# An antibody Fv against a STAS domain

The starting design was an antibody Fv modelled against a STAS domain-containing protein from Streptosporangiaceae, with both chains resting on a largely helical face.

Target: MINLIEPLSGLEVIGEIDRTTRTAWQEALAAVASKGEDVHLYLAELGFIDVRGTWLITDVAGTLPAGKRMFLHHPPRILKTVLTLIGSGSLPVVVESP

Starting design: VH: QVQLQQSGAELVKPGASVKLSCKASGYTFTGSFIYWVKQRPGQGLEWIGEIYPHNGATNFNEKFKSKATLTVDKSSSTAYMQLSSLTSEDSAVYYCTRGPFLDYWGQGTLVTVSA VL: DIQMTQSPASLSVSVGETVTITCRASENIGLGLAWYQQKQGKSPQLLVYAVSDLEDGVPSRFSGSGSGTQYSLKINSLQSEDFGSYYCQHLYKGRYTFGGGTKLEIK

Computed backbone of the complex, before any changes:
């Protein structure tokens, strides 16, 4: 389940991101990013995300205007692991601790 | 439909430079890294480097750092690789691909360096 | 730098057999391993990413496994369209290294 958090350009994500939810995930990310503001993802209730779902985060982050970033709140360990593998400090993605 | 369309084959002299292109379509160009890979005839794959079209940031295999220059043109969704000071060791097929797990590849560009 | 040692370098097998190709990394690479197939005269194609995740459209007879420094690609019930070259590749902190390749020939 993916809930928009207006007007903060945010998403609350609950459950799993996998092949069966990939299209909904991509559409939700694109919608919140289309506002051209910093994006906030609230992931405390995200039970699972696959590697492809993590790539969609970085793909969409790359569409943000200069100076705008995607903030990840309470990301699961797997998501942090995948971001480390990618290894680029130039990604407009910030990991926030609560 | 994701596509990476590469420029045509090149026949060049030793010591010259060549600029290869890779035009992306079917996805948001700025969202994914573009990677370049070398394959000499009958040999394996060798990573050259990457560029992030969002901000132009690059990272190279140290072996190719002085050989290759990577750029992008966001308005045409095209990535470029320039290879300088060509020798016979540079004769190869060069691929562009998108990352981070190289899921779509261009068709390759053959570069032949011949006196 | 992480070295990838891929084995065997070549393999001659019959249709219907099971094939295992291995890659050993010089250090723990975690989830940062992928497998590619390249048929003669064609671009490489992604088969498996993140050690064990199949790319969309890849037949289920392909599977990846491994952890730490040892990783494998398995092809159950080999088909005639499976011949070609196979490469492992690691991704770690934005760097990529390919294994030396395995040429799979149909006997």
């Amino acid at each position: 389940m993916i809930n928009l958090i207006e007007p903060l350009s945010g998403l609350e994500v609950i459950g799993e991101i996998d092949r069966t939810t990939r299209t909904a995930w991509q559409e939700a990310l694109a919608a919140v990013a289309s506002k051209g503001e910093d994006v906030h993802l609230y992931l405390a209730e995200l039970g699972f995300i696959d590697v492809r779902g993590t790539w969609l985060i970085t793909d969409v982050a790359g569409t943000l205007p200069a100076g705008k970033r995607m903030f990840l709140h309470h990301p699961p360990r797997i998501l942090k692991t995948v971001l480390t593998l990618i290894g680029s400090g130039s990604l407009p993605v910030v990991v926030e601790s609560p | 439909q994701v596509q990476l369309q590469q420029s045509g084959a090149e026949l060049v002299k030793p010591g010259a430079s060549v600029k290869l292109s890779c035009k992306a379509s079917g996805y948001t160009f700025t969202g994914s890294f573009i990677y370049w890979v070398k394959q000499r005839p009958g040999q394996g794959l060798e990573w050259i480097g990457e560029i992030y079209p969002h901000n132009g940031a690059t990272n190279f295999n140290e072996k190719f750092k002085s050989k290759a220059t990577l750029t992008v043109d966001k308005s045409s969704s095209t990535a470029y690789m320039q290879l300088s000071s060509l020798t016979s060791e540079d004769s190869a097929v060069y691929y562009c691909t998108r990352g981070p797990f190289l899921d779509y590849w261009g068709q390759g560009t053959l570069v032949t360096v011949s006196a | 730098d992480i070295q990838m040692t891929q084995s065997p370098a070549s393999l001659s097998v019959s249709v219907g057999e099971t094939v295992t190709i291995t890659c050993r990394a010089s250090e723990n690479i975690g989830l940062g391993l992928a497998w590619y197939q390249q048929k003669q005269g064609k671009s490489p194609q992604l088969l498996v990413y993140a050690v064990s995740d199949l790319e969309d459209g890849v037949p289920s007879r392909f599977s990846g496994s491994g952890s730490g420094t040892q990783y494998s690609l398995k092809i159950n019930s080999l088909q005639s369209e499976d011949f070609g070259s196979y490469y492992c590749q690691h991704l770690y902190k934005g760097r990529y290294t390919f294994g030396g390749g395995t040429k799979l020939e149909i006997k």

Numbering runs sequentially along each chain. All structures and effects on binding described here came from computation, not experiment.

CDR-H1 lay along target D59, G62 and T63, and CDR-H2 met target S90, L91 and P92. CDR-H3 rested against target V51, W55 and I86. The light chain reached from target R52 to I78 and L85.

## The light-chain edge and CDR-H2

The first variant carried light-chain G30E, at a CDR-L1 glycine with no stable target contact. The modelled interface improved, and the mutation was kept. The glutamate formed a salt bridge with target R77 and lay against T81, probably helping by reaching a charge that glycine could not.

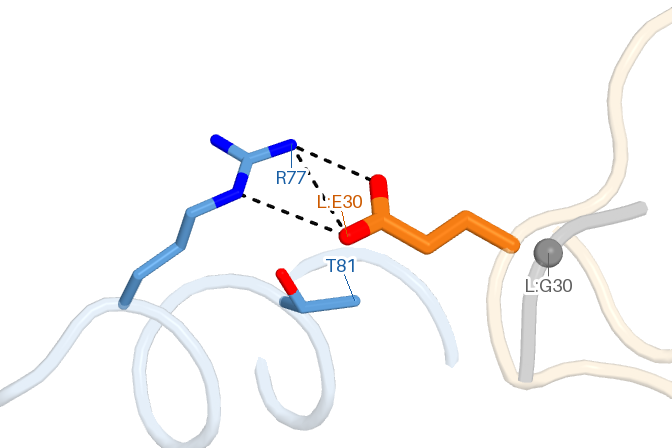
Light-chain G30E near target R77 and T81, with the old side chain gray, the new one orange and target residues blue. Throughout, dashed lines are the polar contacts of just the one model drawn; only those that persist from model to model count as bonds in the text.

Light-chain Y49P and G94A came next. The framework tyrosine had covered target V51, R52 and W55 and hydrogen-bonded to R52, while the glycine made a backbone hydrogen bond with target L85. The pair was predicted to diminish binding and was dropped. Alanine kept the backbone bond, but proline only grazed V51, making the lost ring the likelier cause.

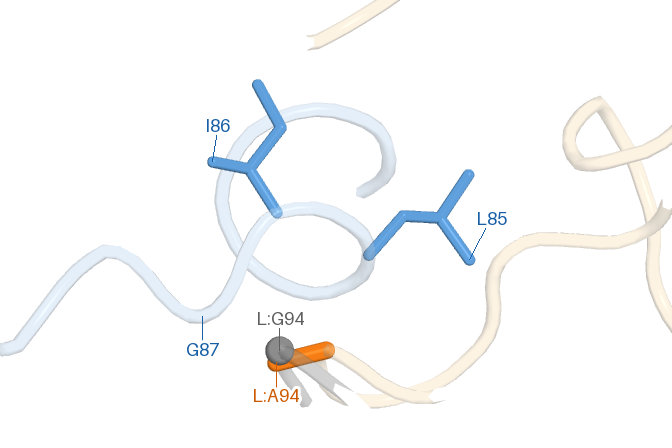
Light-chain G94A beside target L85, I86 and G87.

Another variant combined heavy-chain H54G with light-chain G94S. The histidine had touched target G62 and P92 and hydrogen-bonded to the G62 backbone; the glycine bonded to target L85. The modelled interface deteriorated sharply. Serine preserved the L85 bond, whereas position 54 lost its contacts, as did light-chain E30. Suspicion fell mainly on the missing histidine.

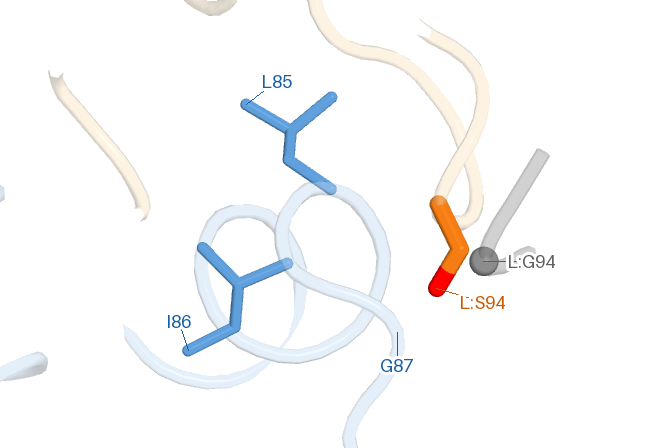
Light-chain G94S with target L85, I86 and G87.

Heavy-chain A57G removed a methyl group that just brushed target S90. Predicted binding was essentially unchanged, and alanine stayed. Glycine made no lasting contact, so the methyl apparently contributed little.

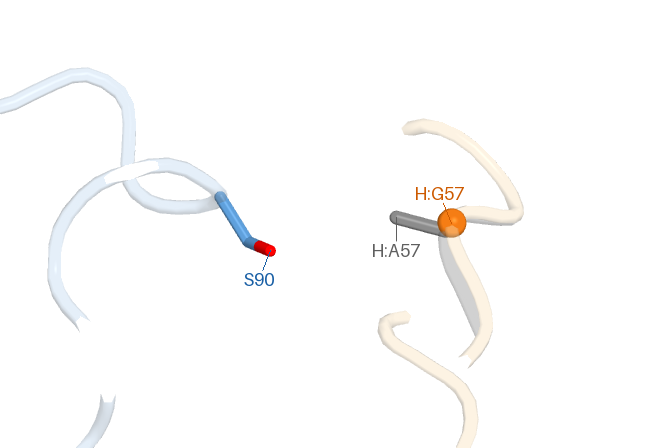
Heavy-chain A57G near target S90.

Heavy-chain H54G was then paired with light-chain Y92F, replacing the histidine against target G62 and P92 and a tyrosine that skimmed target T84 and L85. This was expected to hurt binding badly. Both new residues made only glancing contact, and heavy-chain Y52 lost target S90 and P92, although it gained a bond to G62. Two large setbacks sharing H54G suggested that the histidine braced CDR-H2.

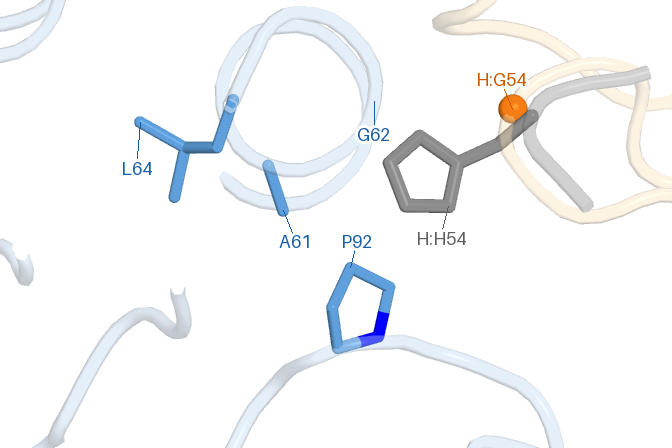
Heavy-chain H54G among target A61, G62, L64 and P92.

## CDR-H1 and the loops around target L85

Heavy-chain S32K was tried with light-chain I29V. The serine had hydrogen-bonded to target D59, and the isoleucine had no regular target contact. Together they were predicted to boost binding, and both joined G30E in the best design so far. Lysine lay along D59 and formed a salt bridge with it, while valine remained out of contact. Charge pairing was the plausible explanation, though neither mutation was tested alone.

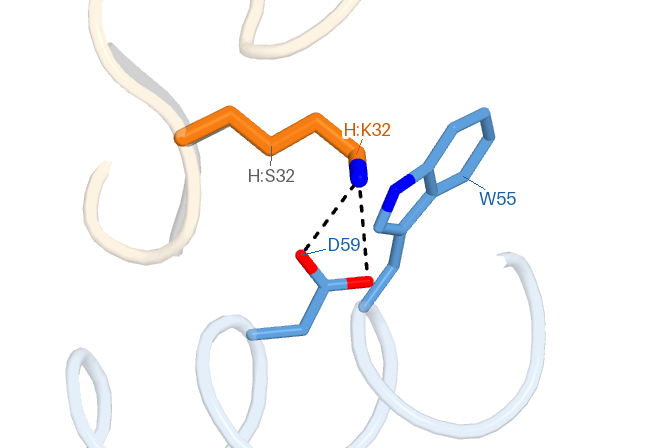
Heavy-chain S32K beside target W55 and D59.

Light-chain L91R replaced a leucine nestled against target L85. The modelled interface deteriorated. Arginine hydrogen-bonded to the backbone of target L85 and I86, but light-chain L31, Y49 and K93 each lost a contact. The new bonds probably could not repay the cost of putting a long, charged side chain in a hydrophobic spot.

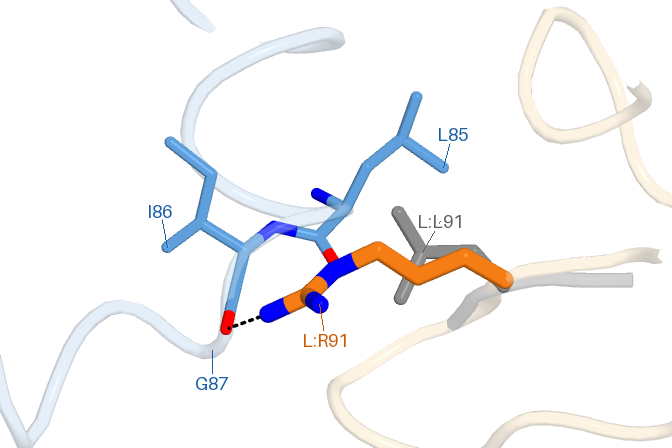
Light-chain L91R with target L85, I86 and G87.

The next variant combined light-chain L91R with heavy-chain H54S, altering the contacts with target L85 and with target G62 and P92. Predicted binding diminished greatly. Arginine again bonded to the target backbone, and serine kept the G62 bond but missed P92. Because L91R alone had cost less, the histidine's ring seemed to matter beyond its hydrogen bond.

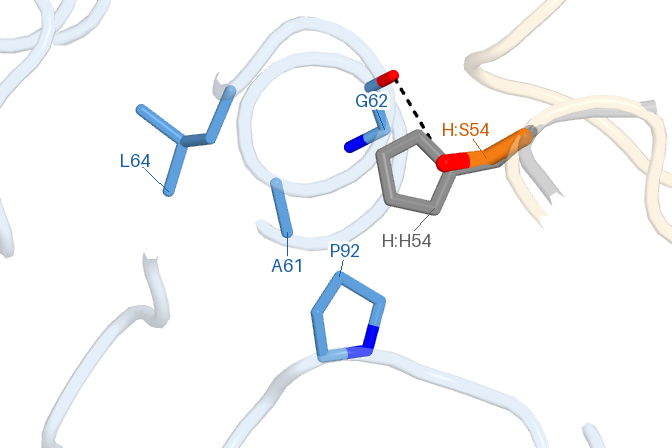
Heavy-chain H54S among target A61, G62, L64 and P92.

Heavy-chain G31R and light-chain G32N replaced two glycines, the first lightly touching target T58, D59 and G62, the second target L85. The pair was expected to hurt severely. No reliable bound arrangement emerged, so crowding at either site remained only a guess.

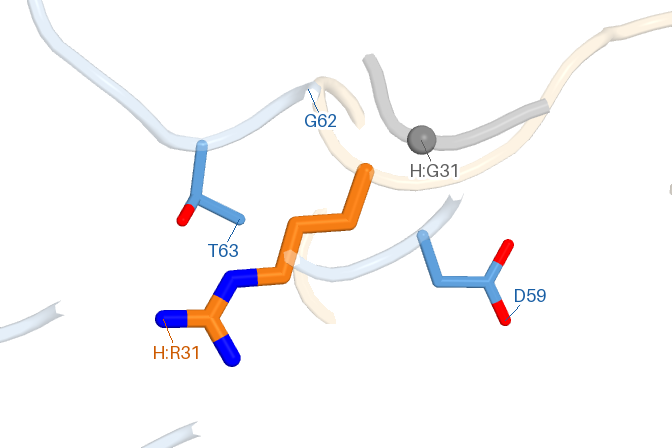
Heavy-chain G31R near target D59, G62 and T63.

Light-chain L31P changed a leucine that rested on target I78 and T81. Binding was predicted to diminish. Proline touched target L85 instead, presumably too short or too rigid to cover the original patch.

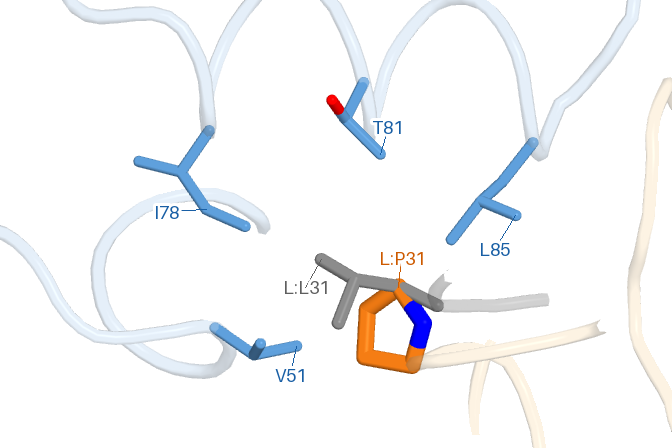
Light-chain L31P with target V51, I78, T81 and L85.

## The patch around target R52 and W55

Heavy-chain P100T and light-chain Y49R altered both sides of target W55. The proline had also touched target I86, and the tyrosine target V51 and R52. The modelled interface deteriorated drastically. With no trustworthy pose, the two contributions could not be separated.

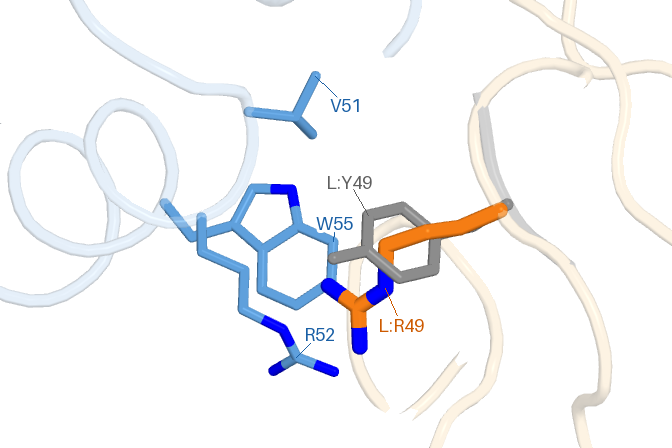
Light-chain Y49R, laid onto the earlier design's pose, with target V51, R52 and W55.

Light-chain Y49R was then tested alone, removing the same ring and its hydrogen bond to target R52. It too was expected to hurt greatly. The new arginine sat near R52, which left light-chain E55 for light-chain D53 and D56. Lost aromatic packing and like-charge repulsion probably both contributed. This mutation could account for the preceding setback, leaving P100T's effect unknown.

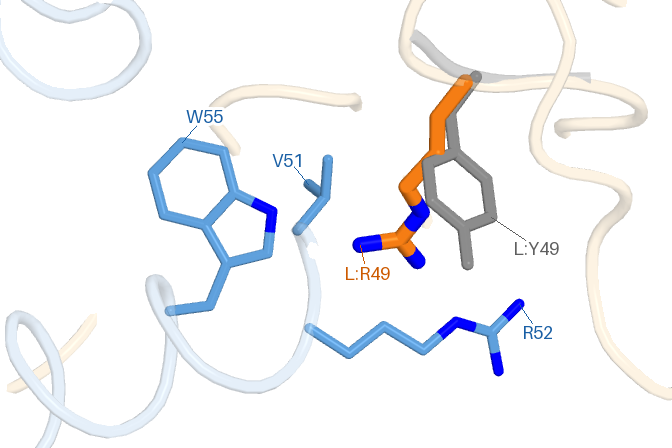
Light-chain Y49R beside target V51, R52 and W55.

## The rim of both chains

Light-chain Y92W enlarged a ring that by now lay against target T84. The modelled interface held about level, and tyrosine was retained. Tryptophan also reached target L85, but light-chain G94 lost its backbone bond to target I86, perhaps cancelling the gain.

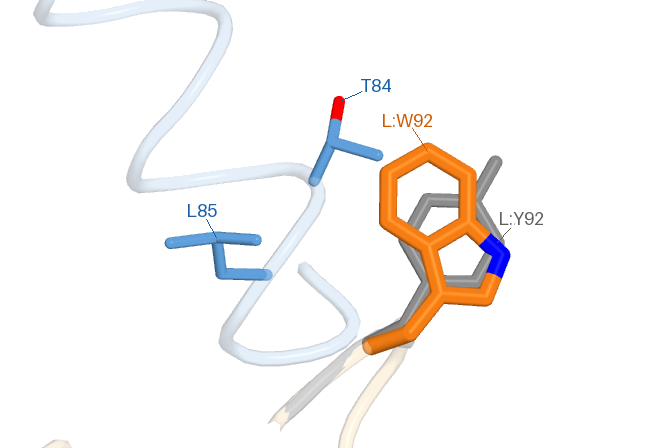
Light-chain Y92W with target T84 and L85.

Heavy-chain T30S accompanied light-chain G32R. The threonine had hydrogen-bonded to the target G62 backbone, and the glycine lay just within reach of target L85. A large drop in binding was predicted. Serine kept the bond. Arginine pressed on L85, while light-chain L31 lost target T81 and light-chain Y49 lost target W55, suggesting that its bulk displaced its neighbors.

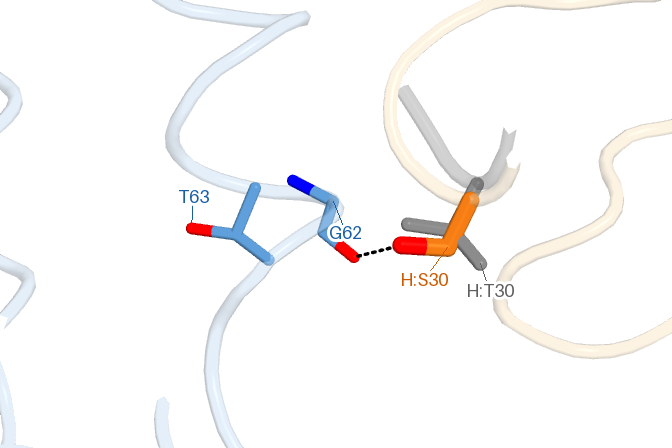
Heavy-chain T30S near target G62 and T63.

Heavy-chain A57G was revisited on the best design so far, where alanine still grazed target S90. Again predicted binding hardly moved, and the mutation was left out. The faint contact vanished, apparently without consequence.

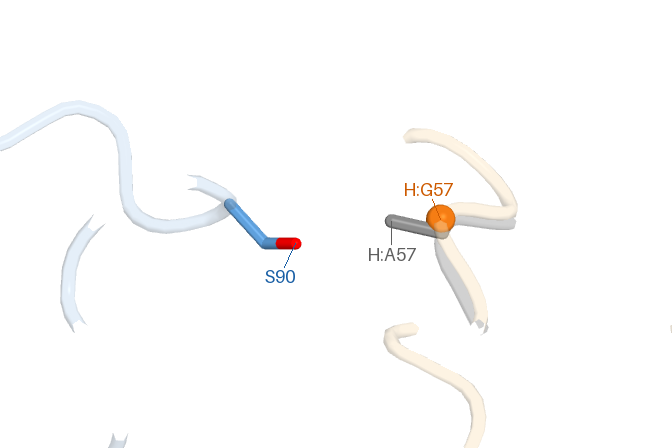
Heavy-chain A57G beside target S90.

Heavy-chain G31N, at the glycine skimming target T58, D59 and G62, was combined with light-chain Y92W, at the ring on target T84. The modelled interface deteriorated. Asparagine settled against D59, and tryptophan behaved as before. Since Y92W alone was neutral, G31N was the likely cause, though its contacts did not show why.

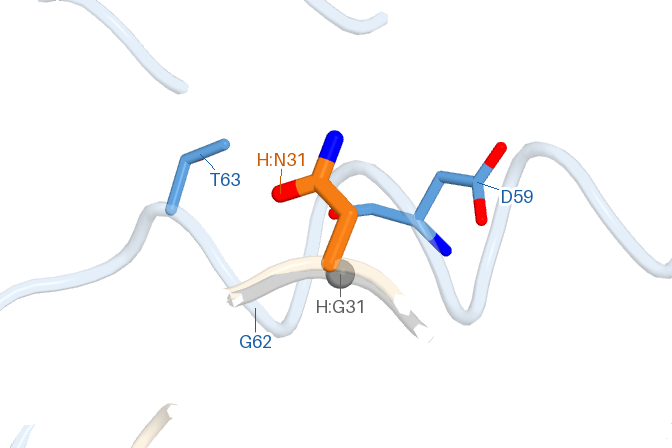
Heavy-chain G31N with target D59, G62 and T63.

Light-chain G32S added a small side chain to the glycine bordering target L85. This was expected to hurt, and glycine stayed. Serine contacted L85, but light-chain Y49 lost target V51 and W55. As with the larger replacements, a side chain here may have disturbed the surrounding fit.

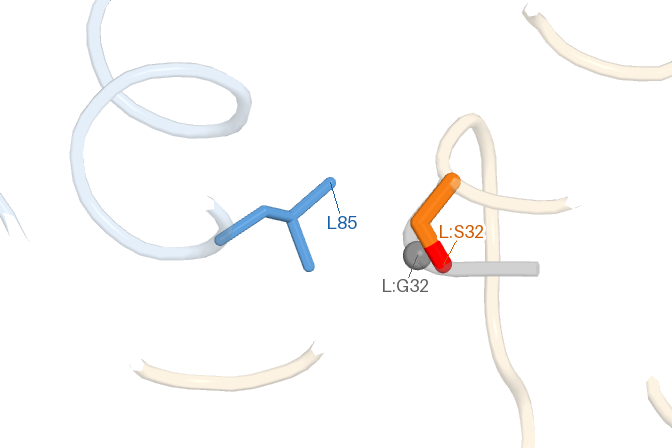
Light-chain G32S beside target L85.

## What the target wants

The best design overall carried light-chain G30E and I29V and heavy-chain S32K. Its modelled interface was confident and much improved over the start.

Final design: VH: QVQLQQSGAELVKPGASVKLSCKASGYTFTGKFIYWVKQRPGQGLEWIGEIYPHNGATNFNEKFKSKATLTVDKSSSTAYMQLSSLTSEDSAVYYCTRGPFLDYWGQGTLVTVSA VL: DIQMTQSPASLSVSVGETVTITCRASENVELGLAWYQQKQGKSPQLLVYAVSDLEDGVPSRFSGSGSGTQYSLKINSLQSEDFGSYYCQHLYKGRYTFGGGTKLEIK

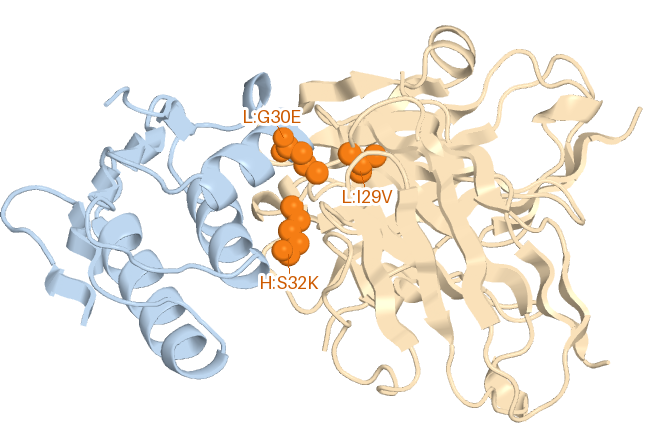
The final complex, with the target pale blue, the binder pale orange and side chains that differ from the start as orange spheres.

The predictions favored keeping two rings: light-chain Y49 over target V51, R52 and W55, and heavy-chain H54 against target G62 and P92. They also favored leucines at light-chain 31 and 91, facing target I78 and L85. Heavy-chain F33, Y52, P100 and F101 supplied further packing, and light-chain K93 and G94 supplied backbone hydrogen bonds, though their individual importance was not established.

At the edges, the predictions favored complementary charge: lysine at heavy-chain 32 for target D59, and glutamate at light-chain 30, although its bridge to target R77 was not a steady feature of the final model. Heavy-chain 57 tolerated glycine, and light-chain 92 tolerated tryptophan.

The changes to avoid, by these predictions, were arginine at light-chain 49 or 91, proline at light-chain 31 and probably 49, small residues at heavy-chain 54, and side chains in place of light-chain G32 or, probably, heavy-chain G31. A new contact was often a poor trade when established packing was lost around it.